Variants of a minibinder against DNA polymerase III subunit chi

The target is bacterial DNA polymerase III subunit chi.

Target sequence: MAEVRFYHLQVQRQEDALPALIAKAVESGKRVLVRLADEGQVARLNEALWTFRPDSFIPHASAKDGHNPEDQPVWLTHQNDNANGAEVLIVGGGAEETFGEEIALCCQMFDGRDNEAVQAARVRWTAYKEAGHAVTYWQQNERGGWDKKG

Starting binder sequence: SLEELLAEKKAINGTLNQVSITVYKLKKALKDPNISGKDRTEAEAALAEFLKLRRKVKRFLQEIIEEIANQ

The predicted pose of the binder on its target:
């Protein structure tokens, strides 16, 4: 059993919303795996993280950076593995949602402006609840923060 | 030159990554309620030094990004 959180985007693109979510997860002292749909999305998030918050920095890398994933608190990938031994998985829209027993928290972000993505998320939400996971739903507010709705 | 600025940016990104990993590890250690008074004091001092270094490295990175943009 894991905790599964659904993050319903309203006002931001996911690459603009993900850095704050990643930062919050890292502050808990857990290792984080970020799974995105393709290499282009990985590259865009990687670049966004370099300039996120001018007074701080989230330590992160992807395979193209040449760093050892075992050293990285945050690993960005479009692969289905868990190269940095993460306990927290953050899944971007269109990325593979399955996760192993080592994942204690799975955060699944989806685009609330895309009706197909919303319907797919509702199907997964129901399936996870029936499987016995602790499932919660978070909706992006007008300020870009997150309100728990269920 | 632009080539020299881009090489410097890459080196600074590597330094920023390593310093930030150290900050992450120190913050994680300080969240352990069992850390002793001596070990806590040493970790707090190290964290303060690495936070100072991270700010300096980030400022340097910002200056290089601006120089690249002016090319």
């Amino acid at each position: 059993m894991a905790e599964v959180r659904f993050y319903h985007l309203q006002v931001q693109r996911q690459e603009d919303a993900l850095p704050a979510l990643i930062a919050k997860a890292v502050e808990s002292g857990k290792r984080v795996l970020v799974r995105l749909a393709d290499e282009g999305q990985v590259a865009r998030l990687n670049e966004a993280l370099w300039t996120f918050r001018p007074d701080s920095f989230i330590p992160h890398a992807s395979a193209k950076d040449g760093h050892n994933p075992e050293d990285q608190p945050v690993w960005l990938t479009h692969q289905n593995d868990n190269a940095n031994g993460a306990e927290v998985l953050i899944v971007g829209g269109g990325a593979e949602e399955t996760f192993g027993e080592e994942i204690a928290l799975c955060c699944q972000m989806f685009d609330g402006r895309d009706n197909e993505a919303v319907q797919a998320a509702r199907v997964r939400w129901t399936a996870y609840k029936e499987a016995g996971h602790a499932v919660t739903y978070w909706q992006q507010n007008e300020r870009g923060g997150w309100d728990k709705k269920g | 030159s632009l080539e020299e600025l881009l090489a410097e940016k890459k080196a600074i990104n590597g330094t920023l990554n390593q310093v930030s990993i150290t900050v992450y590890k120190l913050k994680k250690a300080l969240k352990d309620p069992n850390i002793s008074g001596k070990d806590r004091t040493e970790a707090e001092a190290a964290l303060a030094e690495f936070l100072k270094l991270r700010r300096k490295v980030k400022r340097f990175l910002q200056e290089i990004i601006e120089e690249i943009a002016n090319q």

All structures and outcomes described here are computational predictions, and none has been tested by experiment.

Trial 1 makes the swap N17T in the first helix of the starting binder, which serves as the initial working design. The variant is a poorer predicted binder. N17 hydrogen bonds to the target's Q72 and to the backbone of its H60, and also rests against its H67. T17 cannot be placed with confidence, but a shorter side chain that branches near the backbone may be unable to reach these partners.

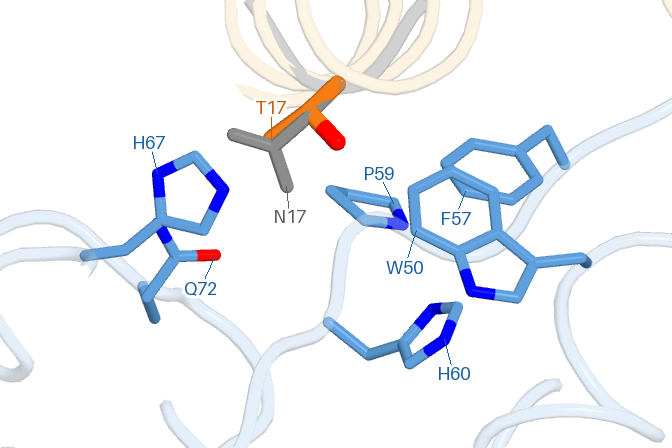
The binder's N17T swap, with the old side chain in gray, the new one in orange, and target residues including H60, H67 and Q72 in blue. These views use one predicted model apiece and draw its polar contacts as dashes; the text counts only contacts that most of the models share.

In trial 2, I21N makes the design less likely to bind, by the model. I21 lies one helical turn beyond N17 and sits against the target's P59 and P73. No reliable position emerges for the asparagine. Proline rings offer a largely nonpolar surface, which probably suits isoleucine better than it suits a polar amide.

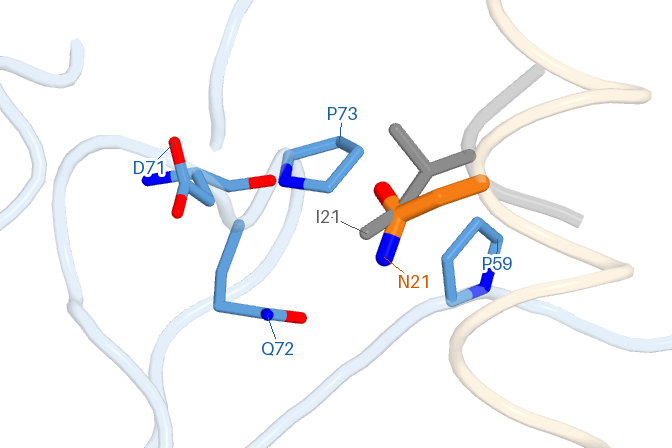
The I21N swap beside target residues P59, D71, Q72 and P73.

Trial 3 combines L16Y, K28S and K31Q in the first helix with K58F in the second, and gives a far poorer predicted binder. In the working design, L16 contacts the target's W50 and F57, while K28 and K31 hydrogen bond to the target backbone at G29 and E27, respectively. The binder's K58 bonds to the target backbone at R53 and S56 and lies against P54. The new contacts are uncertain. Phenylalanine cannot donate the hydrogen bonds that lysine does, but the loss cannot be assigned to any one swap.

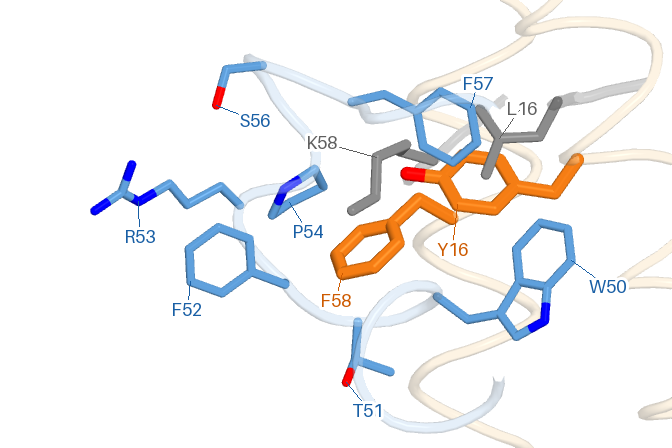
The K58F and L16Y swaps with target residues including W50, R53, P54, S56 and F57.

With L16F alone, trial 4 yields a poorer predicted binder. The leucine it replaces meets the aromatic rings of the target's W50 and F57, and the model does not settle on a position for F16. Since both side chains are hydrophobic, the likely difficulty is shape: a larger, rigid ring may not fit where leucine does.

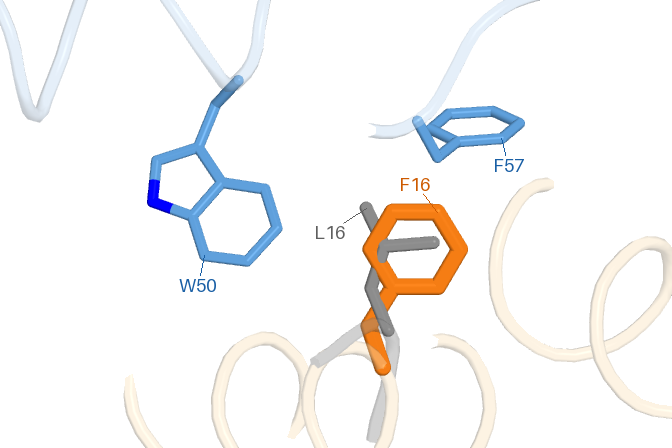
The L16F swap next to target residues W50 and F57.

Trial 5 introduces N17Q, S20W, Y24D and K58Y, and by the model the result is much less likely to bind. Besides altering the hydrogen bonding residues N17 and K58, it replaces S20, which lies against the target's F57 and P59. It also removes the ring of binder Y24, which covers the target's V26, G29 and P73 and bonds to the G29 backbone. None of the replacements is confidently positioned, and with so much of the interface changed their effects cannot be separated.

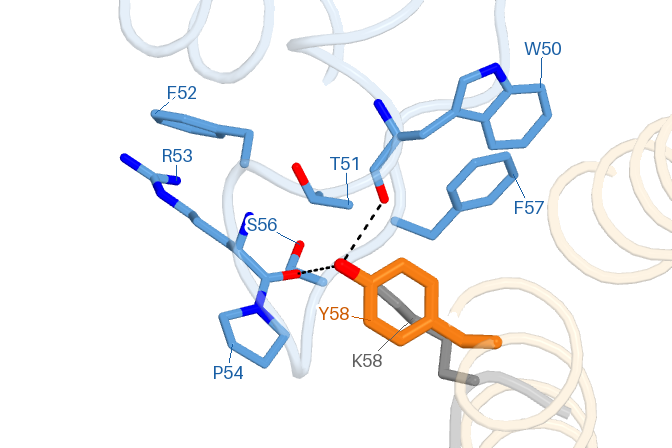
The K58Y swap with target residues including F52, R53, P54 and S56.

The N17S variant of trial 6 is a far poorer predicted binder. The model offers no dependable arrangement for S17 in place of the asparagine's contacts with target H60, H67 and Q72. Serine, like threonine, can form hydrogen bonds but is short, which suggests that polarity without reach is insufficient here.

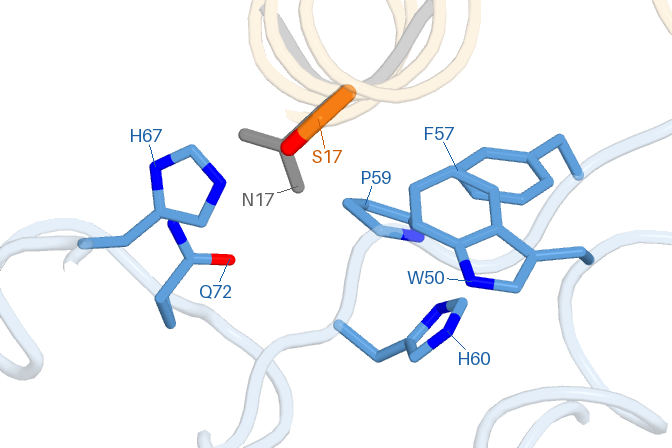
The N17S swap near target residues H60, H67 and Q72.

In trial 7, S20K leaves the design much less likely to bind, according to the model. The small serine sits close to the target's F57 and P59, whereas the lysine's position is unresolved. A long, charged side chain plausibly crowds this nonpolar patch and would be costly to bury against it.

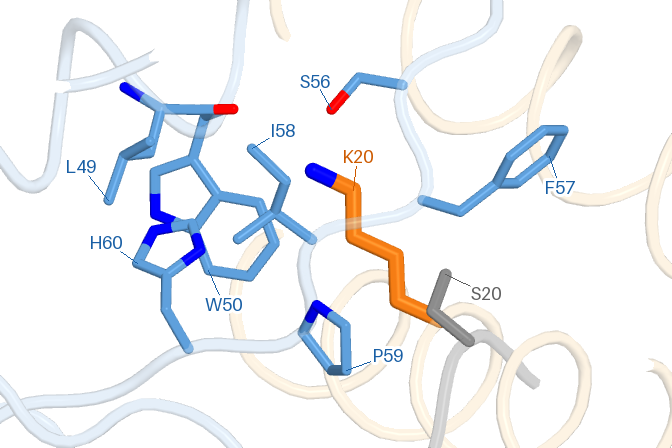
The S20K swap with target residues including F57, I58 and P59.

Trial 8 tests N17D, which makes a far poorer predicted binder. Aspartate is nearly the same size as asparagine, but it carries a negative charge and has no side-chain hydrogen bond donor. Its contacts cannot be read with confidence, although either difference could be unfavorable beside the target's Q72 and H60 backbone. The starting sequence remains the working design.

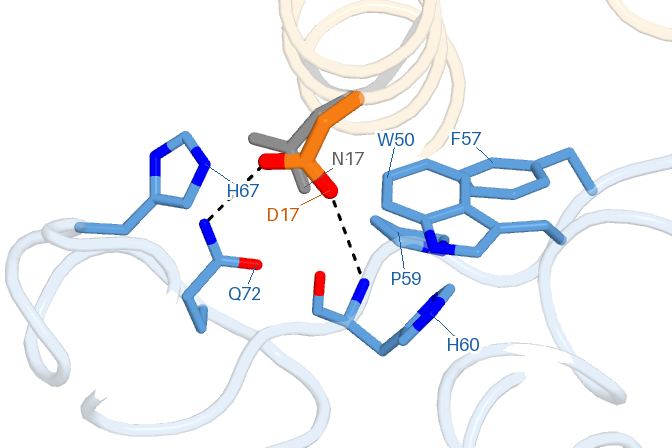
The N17D swap near target residues P59, H60, H67 and Q72.

The swap in trial 9 is G14E, in the first helix, and predicted binding is about the same. G14 has no consistent contact with the target. E14 just grazes the target's H67, while binder N17 loses its own contact with that histidine. Position 14 appears to lie at the rim of the interface, where a glutamate adds little, and the swap is not kept.

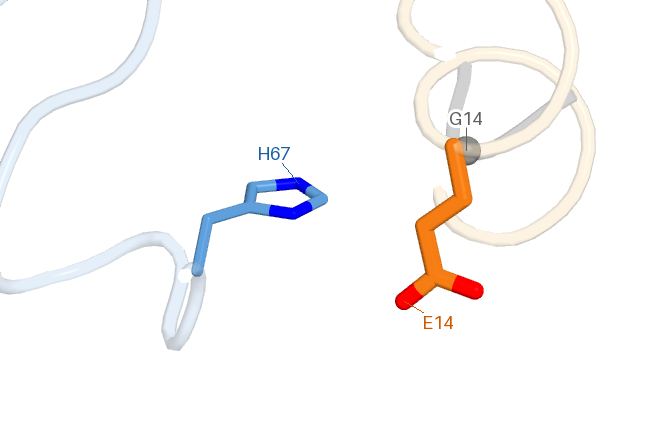
The G14E swap beside target residue H67.

Trial 10, K28Q, leaves the design about as likely to bind, by the model. The lysine's hydrogen bond to the backbone of target G29 gives way to a glancing contact. Elsewhere, binder L61 comes against target W50, and binder I21 loses contact with target P73. These shifts may offset one another, or each may matter little. The working design retains K28.

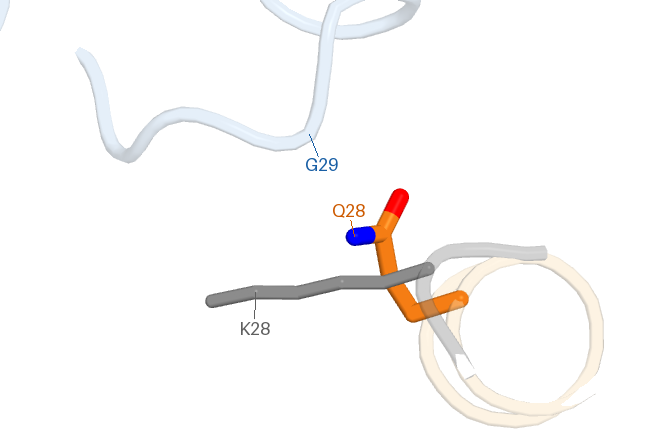
The K28Q swap beside target residue G29.

In trial 11, K28R gives neither a better nor a poorer predicted binder. Arginine preserves the positive charge but only brushes the target's G29, without the backbone hydrogen bond. Together with K28Q, this suggests that the bond contributes little, as is common for hydrogen bonds exposed to water. This swap is also set aside.

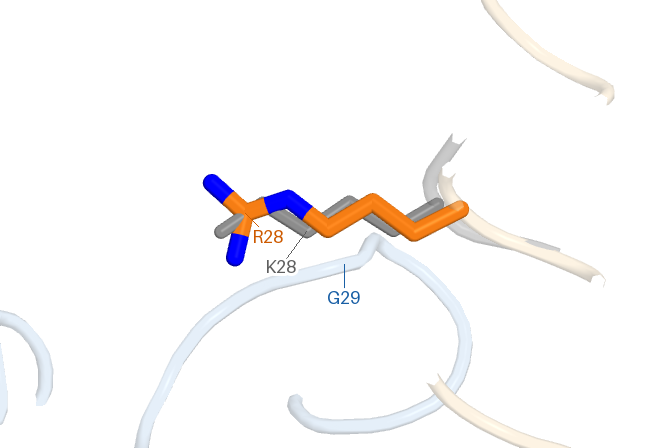
The K28R swap beside target residue G29.

Trial 12 makes the swap N13Q in the first helix and produces a better predicted binder. Both residues lie against the target's W50, and the only other difference is that binder N17 loses contact with target H67. Glutamine's extra methylene may fit the indole ring more comfortably, but the contacts themselves do not explain the gain. N13Q enters the working design.

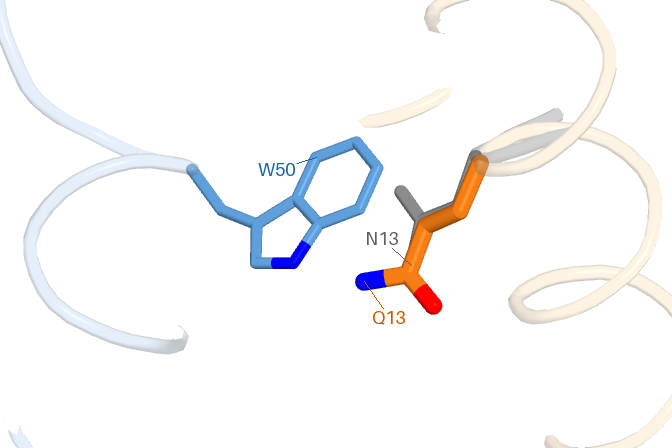
The N13Q swap next to target residue W50.

On this background, trial 13 adds S20W, I21H, K28H and R54L, giving a design that the model finds far less likely to bind. The original residues meet the target at F57 and P59 (from S20), P59 and P73 (from I21), G29 (from K28) and S56 (from R54, in the second helix). Their replacements have no trustworthy placement. A bulky residue at position 20 and a more polar one at 21 echo earlier losses, though this trial isolates neither. The set is discarded.

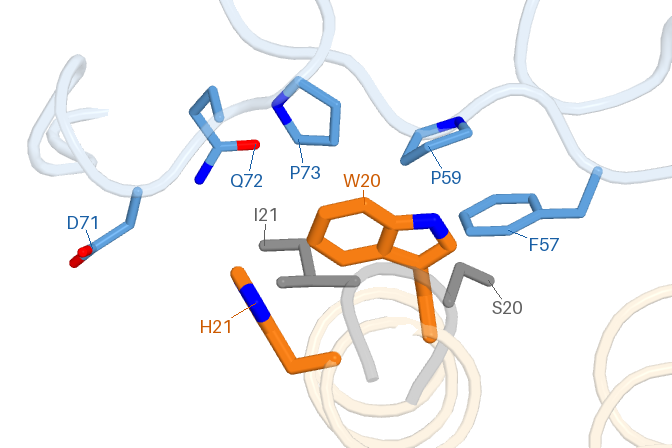
The S20W and I21H swaps with target residues F57, P59, D71, Q72 and P73.

In trial 14, S20G makes a far better predicted binder. Where serine rests against the target's F57 and P59, glycine only skims them. Binder R54 now reaches target F57 and binder K58 reaches target T51, while binder I21 loses contact with target P59. Glycine usually destabilizes a helix, but here removing the side chain may let both helices settle more favorably against the target. That reading also fits the losses in variants carrying lysine or tryptophan at this position. S20G joins N13Q in the working design.

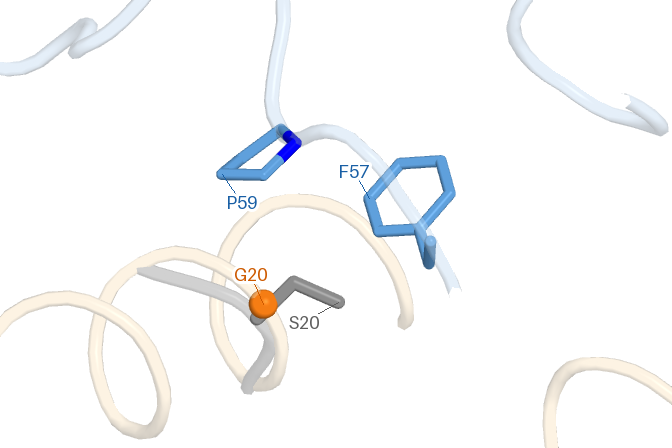
The S20G swap facing target residues F57 and P59.

Trial 15 introduces Y24F, with no appreciable change in predicted binding. Removing the hydroxyl costs the hydrogen bond to the backbone of target G29. The ring still covers the target's V26, G29 and P73, and now also meets its K30 and R31. The ring therefore seems to do most of the work, or the wider contact makes up for the lost bond. The working design keeps Y24.

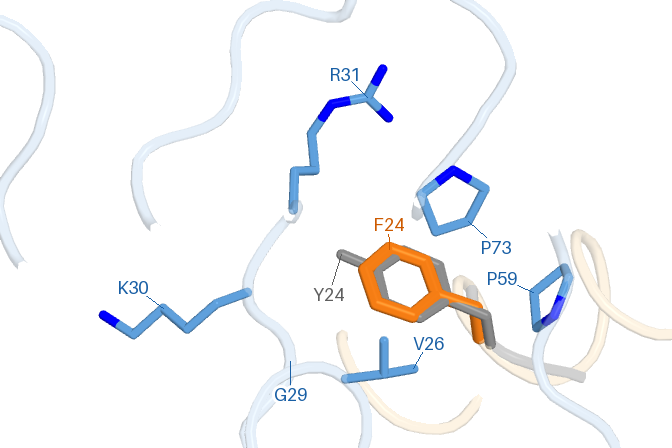
The Y24F swap among target residues V26, G29, K30, R31 and P73.

Trial 16 combines Y24F with K31M, R54E and Q62L, and the design is more likely to bind, by the model. F24 makes the same contacts as in the preceding trial. M31 gives up the lysine's bond to the backbone of target E27 and lies along the target's S28 and G29. In the binder's second helix, E54 stays against target F57 but leaves target S56, and L62 settles on the target's T51 and P54, where glutamine only grazes P54. Binder K58 gains a hydrogen bond to the backbone of target W50 and trades contact with target T51 for P54.

Because Y24F alone makes little difference, the gain probably involves the other swaps, singly or in combination. Added nonpolar contact from M31 and L62 is a plausible cause, but neither is tested separately. All four swaps pass into the working design.

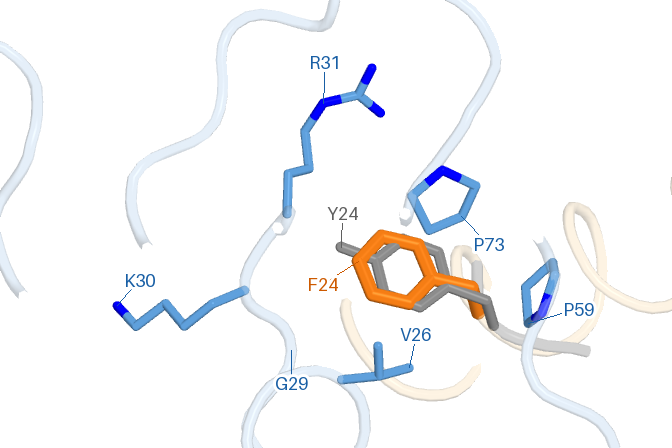
Y24F, one of the combined swaps, with target residues including V26, G29, K30, R31 and P73.

Trial 17 applies S1G, N17H, L53E and F60M, and the model rates the variant about as likely to bind as the working design. Binder position 1, at the amino terminus, and positions 53 and 60, in the second helix, make no persistent target contact before or after. H17 keeps the contact with target H67 and the hydrogen bond to target Q72, but lacks the bond to the target's H60 backbone. Binder I21 loses a contact with target D71, and binder K58 shifts from target P54 to T51. Histidine may offer the combination of reach and a donor group that serine, threonine and aspartate lack, although the accompanying swaps and changed background limit the comparison. These swaps are not adopted.

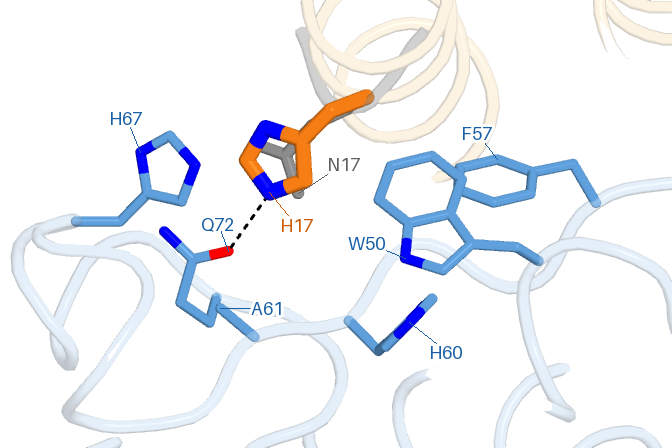
The N17H swap near target residues H60, A61, H67 and Q72.

The best design overall is that of trial 16, which carries N13Q, S20G, Y24F, K31M, R54E and Q62L. It is a far better predicted binder than the starting design, and its interface is modelled with confidence.

Final binder sequence: SLEELLAEKKAIQGTLNQVGITVFKLKKALMDPNISGKDRTEAEAALAEFLKLERKVKRFLLEIIEEIANQ

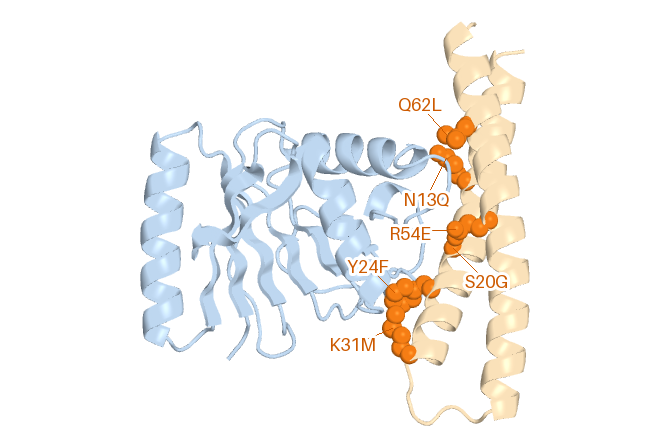
The whole final complex, with the target in pale blue, the binder in pale orange, and side chains that differ from the start as orange spheres.

The predictions favor a binder that covers the target's W50, F57 and nearby prolines with well-fitted side chains while donating hydrogen bonds to its loops. On the binder's first helix, glutamine is preferred to asparagine at 13, against target W50, and leucine to phenylalanine at 16, against target W50 and F57. Binder position 17 suits a polar donor long enough to reach target Q72, namely asparagine or possibly histidine. Glycine is strongly favored at binder position 20, opposite target F57 and P59, and the nonpolar isoleucine suits position 21, beside target P73. Either tyrosine or phenylalanine serves at binder position 24, while position 28 accepts lysine, glutamine or arginine.

On the second helix of the best design, K58 hydrogen bonds to the target backbone at W50, F52, R53 and S56, E54 lies against target F57, and L61 and L62 cover the target's W50, T51 and P54. Binder M31 and a salt bridge from binder K9 to target E47 extend the interface along the first helix, although none of these residues is tested by a single swap. The predictions weigh against a larger ring at binder position 16, a short or acidic residue at 17, a bulky side chain at 20 and a polar replacement at 21.